# Shaping a nanobody against ArpU

Our target was the putative autolysin regulatory protein ArpU: MQLLREVDFKQTRCNARDVLKNFRRLERMAGRSLIDIKSPIITDMPKAPKHGNKAEDAIIQMMDIEAERDAILAALMALSLISRQILYYSFCVPDSFSNYRISREVGYSERSIQRMKSEALIEFAEAYKHGRIIAYK

The starting nanobody, numbered sequentially along its chain, was: QVQLVESGGGLVRTGGSLRLSCAASGSSSKFPAMKWYRQAPGLQREWIATIDNDGKVEYASSVEGRFTGSRENEETVYLYLNNLEPEDTAVYYCEVLDFDTMKFYWGQGTQVTVSS

Structure prediction before any mutation:
């Protein structure tokens, strides 16, 4: 039996921040919806749901902005409400909220926000795409 | 359950103005951003504006300078449509992200029709 590899928590938090910061860009791109409206889903109304290759090609072809946005949201859903709010306000809004501003929004001290943010980033990394962004020493 | 109601649409001549409203409710009322989209029949959904908690607004380049968004409170936003053109004819939707579900919700939309 092999022991678990040691997690590089600093790098893992860095990776999580990078993914979360990308959310706003993905949101703007999804909102323009050229890719989504032109997607084969509209033209491929479920006439061939059993064509595995065609459905997989459409999904792969649509390795699209909405899928990545939704992956970020799904990982956030695995966290507590407070942790979701802290990460969203810190990284997913146009102008990142200061810890002071977040403390007013969620009702915890700035020091608590910093600690909870650090912990929430690791939890996000664990939930995001089955731990894909976890870094190891 | 999150509910959104858009209103304020109507028929207006080219160069006219309208004010759209969106009221959201049903969650903890924690909607970090409220967004405006539009869609004409047979065309792509188009992002118009995002209004954050502070009322700060990001605009699509297609409407910047003509449309103005504002936020009255955590649950209500407006979109002021100025110098309207026939190409602005669409159903306008409000969209929110709900923190309780991490899902997007939108309403039935409000029709804006701009005649030449």
């Amino acid at each position: 039996m092999q022991l678990l590899r040691e997690v590089d928590f600093k790098q893992t938090r860095c990776n999580a921040r990078d993914v979360l910061k990308n959310f706003r860009r993905l949101e703007r791109m999804a909102g323009r919806s050229l890719i989504d409206i032109k997607s084969p889903i509209i033209t491929d109304m479920p006439k061939a749901p059993k064509h595995g290759n065609k459905a997989e090609d459409a999904i792969i072809q649509m390795m699209d902005i909405e899928a990545e946005r939704d992956a970020i949201l799904a990982a956030l859903m695995a966290l507590s409400l407070i942790s979701r709010q802290i990460l969203y306000y810190s990284f997913c809004v146009p102008d990142s909220f200061s810890n002071y501003r977040i403390s007013r929004e969620v009702g915890y001290s700035e020091r608590s926000i910093q600690r909870m943010k650090s912990e929430a980033l690791i939890e996000f990394a664990e939930a995001y795409k089955h731990g894909r962004i976890i870094a190891y020493k | 359950q999150v509910q959104l109601v858009e209103s304020g649409g109507g028929l207006v001549r080219t160069g006219g103005s309208l004010r759209l409203s969106c009221a959201a409710s049903g969650s903890s009322s924690k909607f970090p951003a409220m967004k405006w989209y539009r869609q004409a029949p047979g065309l792509q959904r188009e992002w118009i504006a995002t209004i954050d908690n502070d009322g700060k607004v990001e605009y699509a380049s297609s409407v910047e300078g003509r449309f103005t968004g504002s936020r009255e409170n955590e649950e209500t936003v407006y979109l002021y449509l100025n110098n309207l053109e026939p190409e602005d004819t669409a159903v306008y939707y409000c969209e929110v992200l709900d923190f309780d579900t991490m899902k997007f919700y939108w309403g039935q939309g409000t029709q804006v029709t701009v005649s030449s």

Every structure here was predicted, and every verdict on binding was computed from those structures rather than measured.

## The CDR3 loop

The first variant, F99Y in the binder's CDR3, was less likely to bind, by the model. The replacement added a hydroxyl to an aromatic ring. Neither this variant nor the starting nanobody could be placed reliably on the target, so no contact explained the difference, and the start remained our working design.

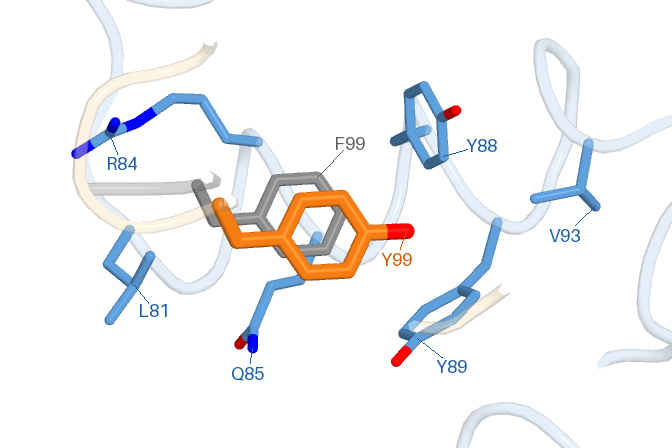
F99Y, with the old side chain in gray, the new one in orange, and target residues including Arg84, Gln85, Tyr88 and Tyr89 in blue. Dashes in these pictures mark polar contacts in a single prediction; the description keeps to bonds found in a majority of the models.

L97V, two positions earlier in the loop, was computed to be unfavorable. Valine kept the position hydrophobic but was shorter and branched closer to the backbone. With the docking still uncertain, we could not tell whether the lost reach mattered.

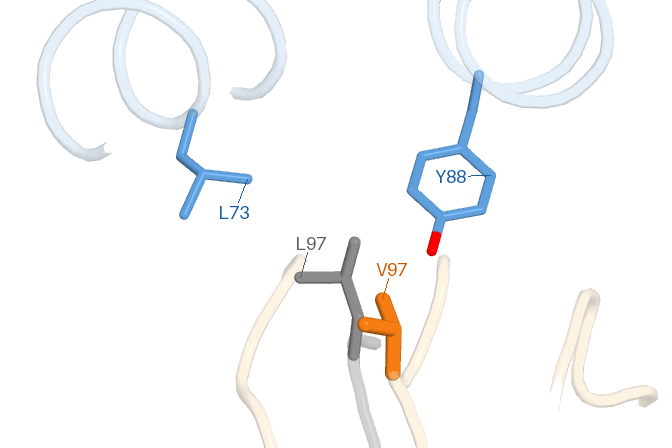
L97V beside target Leu73 and Tyr88.

D100Q left the predicted likelihood of binding about where it had been. Exchanging a negative charge in CDR3 for a longer, neutral amide produced no dependable binding mode, and the working design kept Asp100.

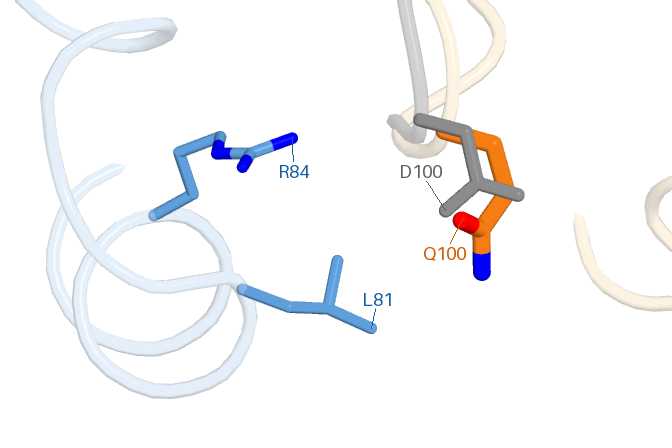
D100Q with target Leu81 and Arg84.

## CDR3 and its neighboring loops

K30L/K56P/L97I/F104N reached into all three loops, and the model judged it less likely to bind. It removed a positive charge from each of CDR1 and CDR2, while CDR3 had a leucine reshaped and an aromatic ring exchanged for an amide. The placement stayed unresolved, and no single replacement could be blamed.

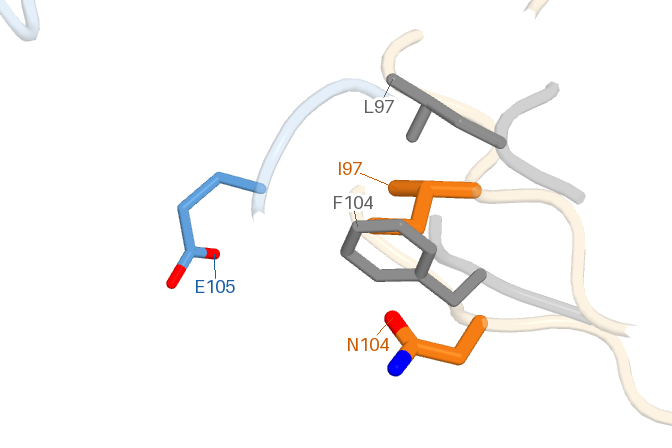
F104N and L97I, with the old binder laid onto the new pose and target Glu105 drawn.

F99P also came out as unfavorable in the calculation. Proline took away the binder's aromatic ring and restricted the CDR3 backbone. Either effect might have mattered, but we had no trustworthy complex in which to look.

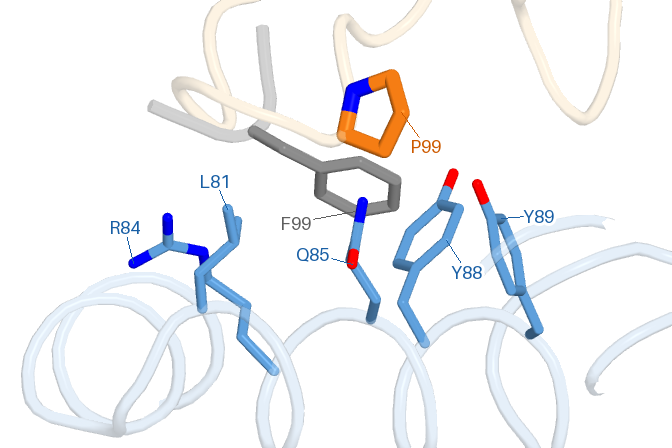
F99P with target Leu81, Arg84, Gln85, Tyr88 and Tyr89.

With L97F/T101W/M102V/F104A, predicted binding became less likely. This variant redistributed bulk along CDR3, adding rings at positions 97 and 101 and trimming 102 and 104. The nanobody still found no definite orientation, leaving the cause open.

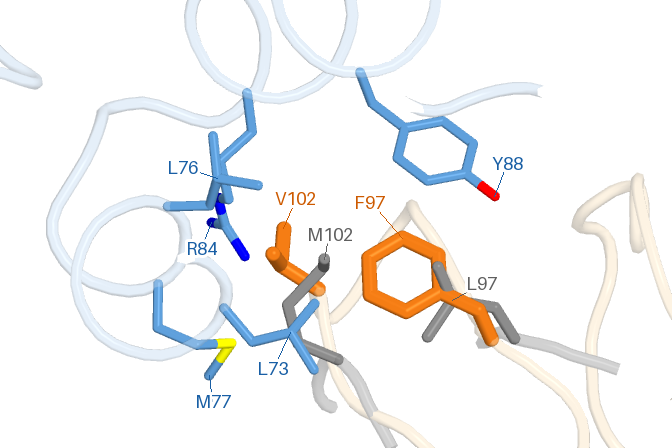
M102V and L97F with target Leu73, Leu76, Met77, Arg84 and Tyr88.

P32M/D54Q/T101K/F104H was likewise computed to be unfavorable. CDR1 lost a proline, CDR2 lost an acid, and CDR3 gained a lysine and a more polar ring. Again there were no reliable contacts to interpret, and the working design was still the starting sequence.

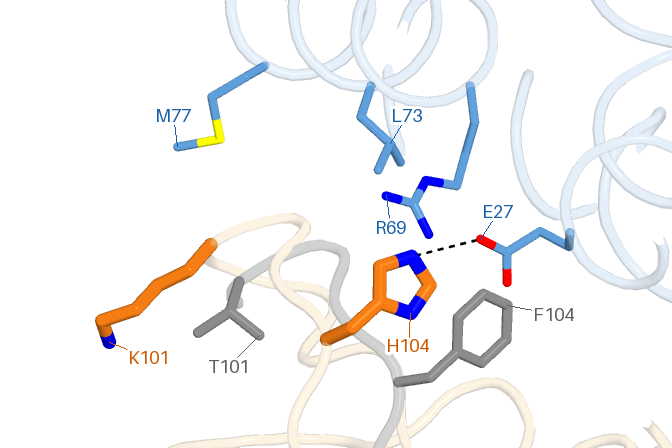
F104H and T101K with target Glu27, Arg69, Leu73 and Met77.

## Polar positions in CDR2 and CDR1

N53S, in CDR2, made the nanobody more likely to bind, by the model, and entered the working design. Where the asparagine version had no settled position, this one docked with Ser53 just grazing target Tyr89, Phe97, Arg101 and Glu105. Such light contact suggested that serine helped by taking up less room, perhaps allowing the surrounding loops to seat themselves.

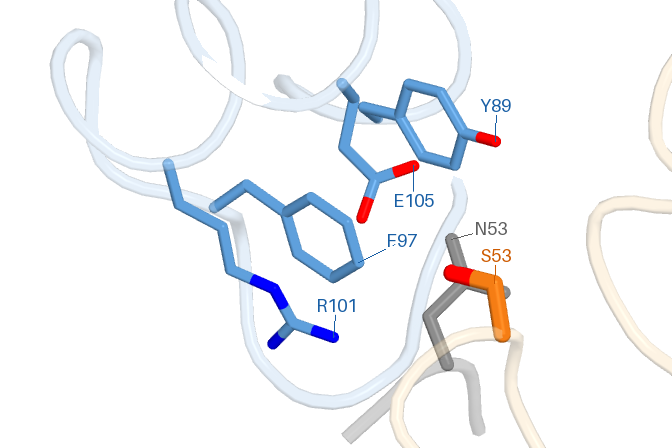
N53S with target Tyr89, Phe97, Arg101 and Glu105.

K30Y, in CDR1, lowered the modelled likelihood of binding. In the working design, binder Lys30 formed a salt bridge with target Glu105; with tyrosine there, the whole placement became uncertain again. A neutral ring could not supply that charge pairing, which may have helped orient the nanobody at this stage. Lys30 stayed.

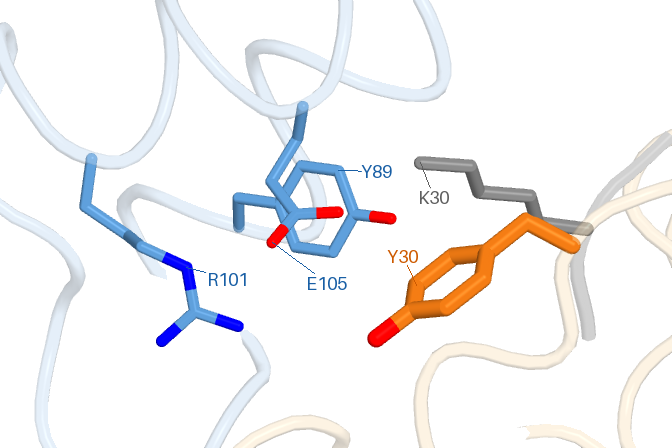
K30Y with target Tyr89, Arg101 and Glu105.

## The base of CDR3

F104Y was computed to be strongly favorable and was carried forward. Binder Phe104 had rested against target Arg69 and Leu73. Tyr104 kept both contacts and also lay against target Glu27, forming a hydrogen bond to it. The likely lesson was that the ring preserved the packing while its new hydroxyl reached a polar partner.

The rest of the loop adjusted too, which may have contributed. Binder Leu97 traded packing against target Tyr88 for Phe23, and binder Phe99 traded target Tyr89 for Arg84.

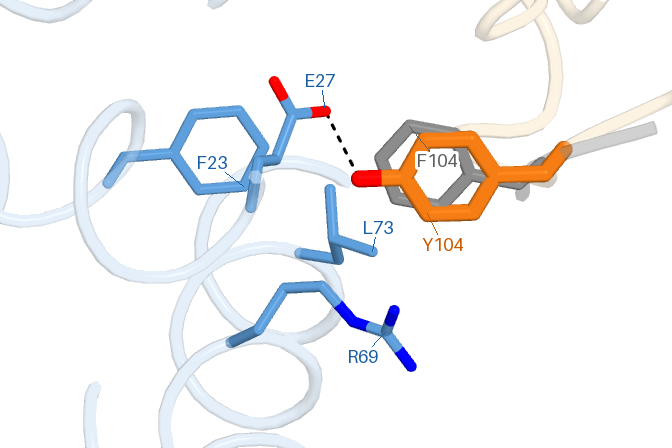
F104Y with target Phe23, Glu27, Arg69 and Leu73.

## The CDR2 edge

D52L/S53L/D54N/E58D left the nanobody far less likely to bind, by the model, and was set aside. Binder Asp52 had formed a salt bridge with target Arg24, whereas Leu52 leaned on target Pro94. Binder Glu58 had paired with target Arg24 and Arg28 and touched Pro94, but the shorter Asp58 kept only Arg24.

Meanwhile, binder Leu53 pressed against target Tyr89, binder Asn54 retained the aspartate's contact with target Phe97, and binder Leu97 came away from target Phe23. The lost salt bridges were a plausible cost, as was the bulk at position 53, but this variant could not separate them.

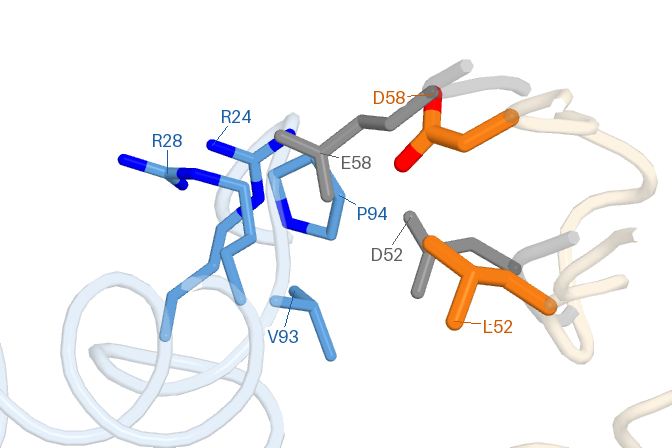
E58D and D52L with target Arg24, Arg28, Val93 and Pro94.

S53D on its own was computed to be strongly unfavorable, so the working design kept its serine. Ser53 had only brushed target Tyr89, Phe97 and Arg101, while Asp53 hydrogen-bonded to Tyr89 and packed against both aromatic rings. Here, then, added contact came with a poorer prediction. Perhaps a carboxylate paid too much to shed water beside those rings. More generally, asparagine, leucine and aspartate were all larger than serine, and all appeared in less favorable designs, consistent with limited room at this position.

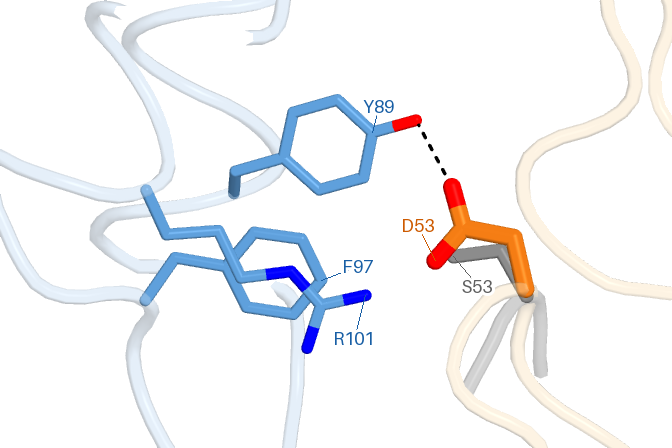
S53D with target Tyr89, Phe97 and Arg101.

## Across the binding face

A33Y/D54K/F99V/D100E raised the predicted likelihood of binding and became the working design. In CDR1, Ala33 had scarcely reached target Arg24 and Tyr88. Tyr33 extended to target Glu27, Val93 and Pro94, giving Glu27 another hydrogen bond from a tyrosine.

In CDR3, Val99 did what phenylalanine had done, fitting against target Arg84, Gln85 and Tyr88 and keeping a backbone hydrogen bond to Arg84. Binder Glu100 added a backbone hydrogen bond to the same arginine, which Asp100 had only skimmed. In CDR2, Lys54 gave up the aspartate's packing against target Phe97 and brought a positive charge close to target Arg101, a possible penalty.

The nanobody also shifted on the target. Binder Pro32 gained contact with target Val93, and binder Asp52 left its salt bridge with target Arg24 to lie against Pro94, near the like-charged Asp95. Binder Trp47 lost contact with target Arg28, and binder Lys56 lost its salt bridge to target Asp95. Tyr33 offered an attractive explanation for the net gain, but the credit belonged to the four replacements together.

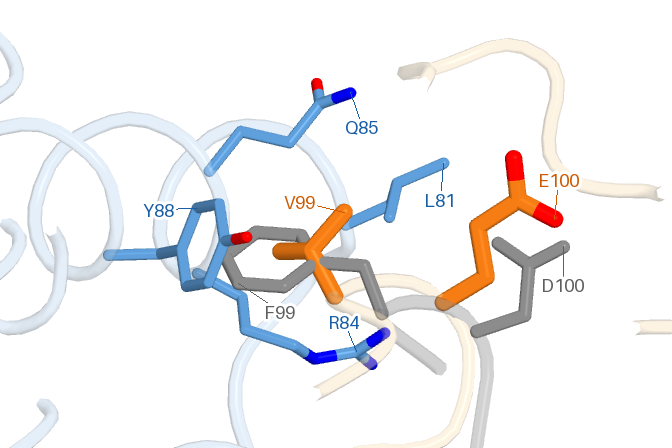
F99V and D100E with target Leu81, Arg84, Gln85 and Tyr88.

T50S, in CDR2, made binding far less likely in the model and was not kept. Binder Thr50 had made only glancing contact with target Arg24 and Pro94, and Ser50 made none that lasted, which hardly explained so large an effect. Elsewhere, though, binder Pro32 lost its packing against target Tyr88 and Val93, and binder Tyr33 lost its hydrogen bond to target Glu27. Binder Glu95 also came close to that same acid, although binder Glu58 gained a salt bridge with target Arg24. One reading was that threonine's methyl group helped hold the neighboring CDR1 residues in position.

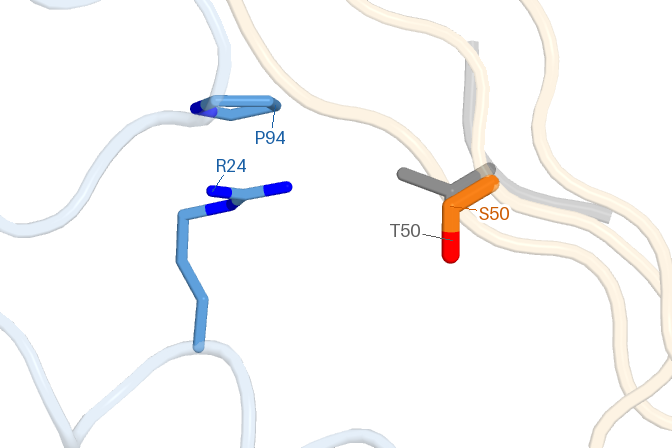
T50S with target Arg24 and Pro94.

M102I, in CDR3, was computed to be unfavorable, and methionine stayed. Binder Met102 had spanned target Leu73, Leu76, Met77 and Arg84, while isoleucine missed Leu76. The long, flexible side chain probably reached further into this largely hydrophobic patch than a branched one could.

The pose moved as well. Binder Tyr33 lost its hydrogen bond to target Glu27 and its packing against Val93, bonding instead to the backbone of target Cys92. Binder Lys35 gained packing and a hydrogen bond to the backbone at target Glu27, and binder Asp52 moved clear of target Asp95, apparently without making up the loss.

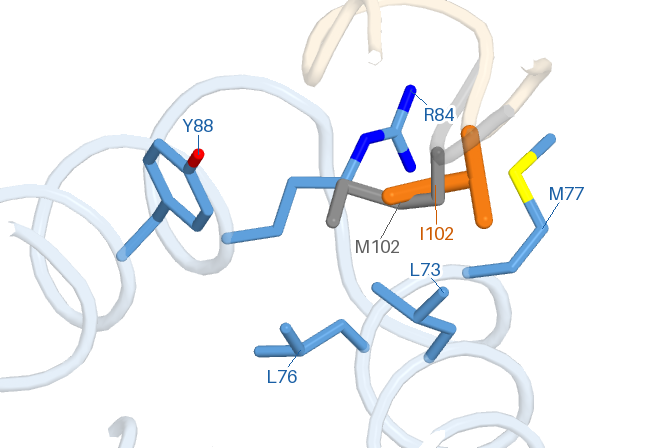
M102I with target Leu73, Leu76, Met77, Arg84 and Tyr88.

## The whole interface

The best design overall carried A33Y/N53S/D54K/F99V/D100E/F104Y. By the model, it was far more likely to bind than the start, and its interface was predicted with confidence.

Its sequence was: QVQLVESGGGLVRTGGSLRLSCAASGSSSKFPYMKWYRQAPGLQREWIATIDSKGKVEYASSVEGRFTGSRENEETVYLYLNNLEPEDTAVYYCEVLDVETMKYYWGQGTQVTVSS

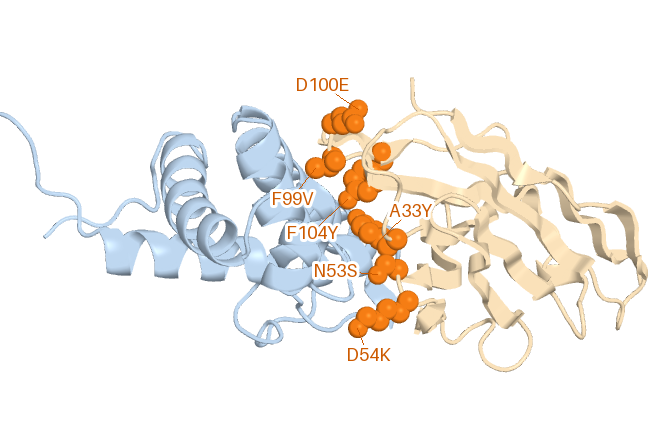
The final complex, with the target in pale blue, the binder in pale orange, and the side chains that differ from the start as orange spheres.

So what did ArpU want from a binder? The predictions favored a hydrophobic CDR3 laid against the target's helices. Binder Leu97 met target Phe23, Leu73 and Tyr88, and a long, unbranched Met102 reached target Leu76 and Met77. At binder position 99, either valine or phenylalanine supplied the packing, while backbone hydrogen bonds at 99 and 100 held target Arg84.

Around target Glu27, they favored hydrogen-bond donors. Binder Tyr104 had the clearest support, and it was joined by Tyr33 and a salt bridge from Lys35. Elsewhere in CDR1, Pro32 sat among target Tyr88, Tyr89, Val93 and Phe97, and binder Ser29 hydrogen-bonded to target Gln85. In CDR2, the preference was for Thr50 and a small, neutral Ser53, which ended up hydrogen-bonded to target Asp95 and Arg101.

The binder changes to avoid, by these predictions, were a larger or acidic side chain at 53, tyrosine in place of Lys30, a branched substitute for Met102, and trimming Thr50, however little it appeared to touch the target.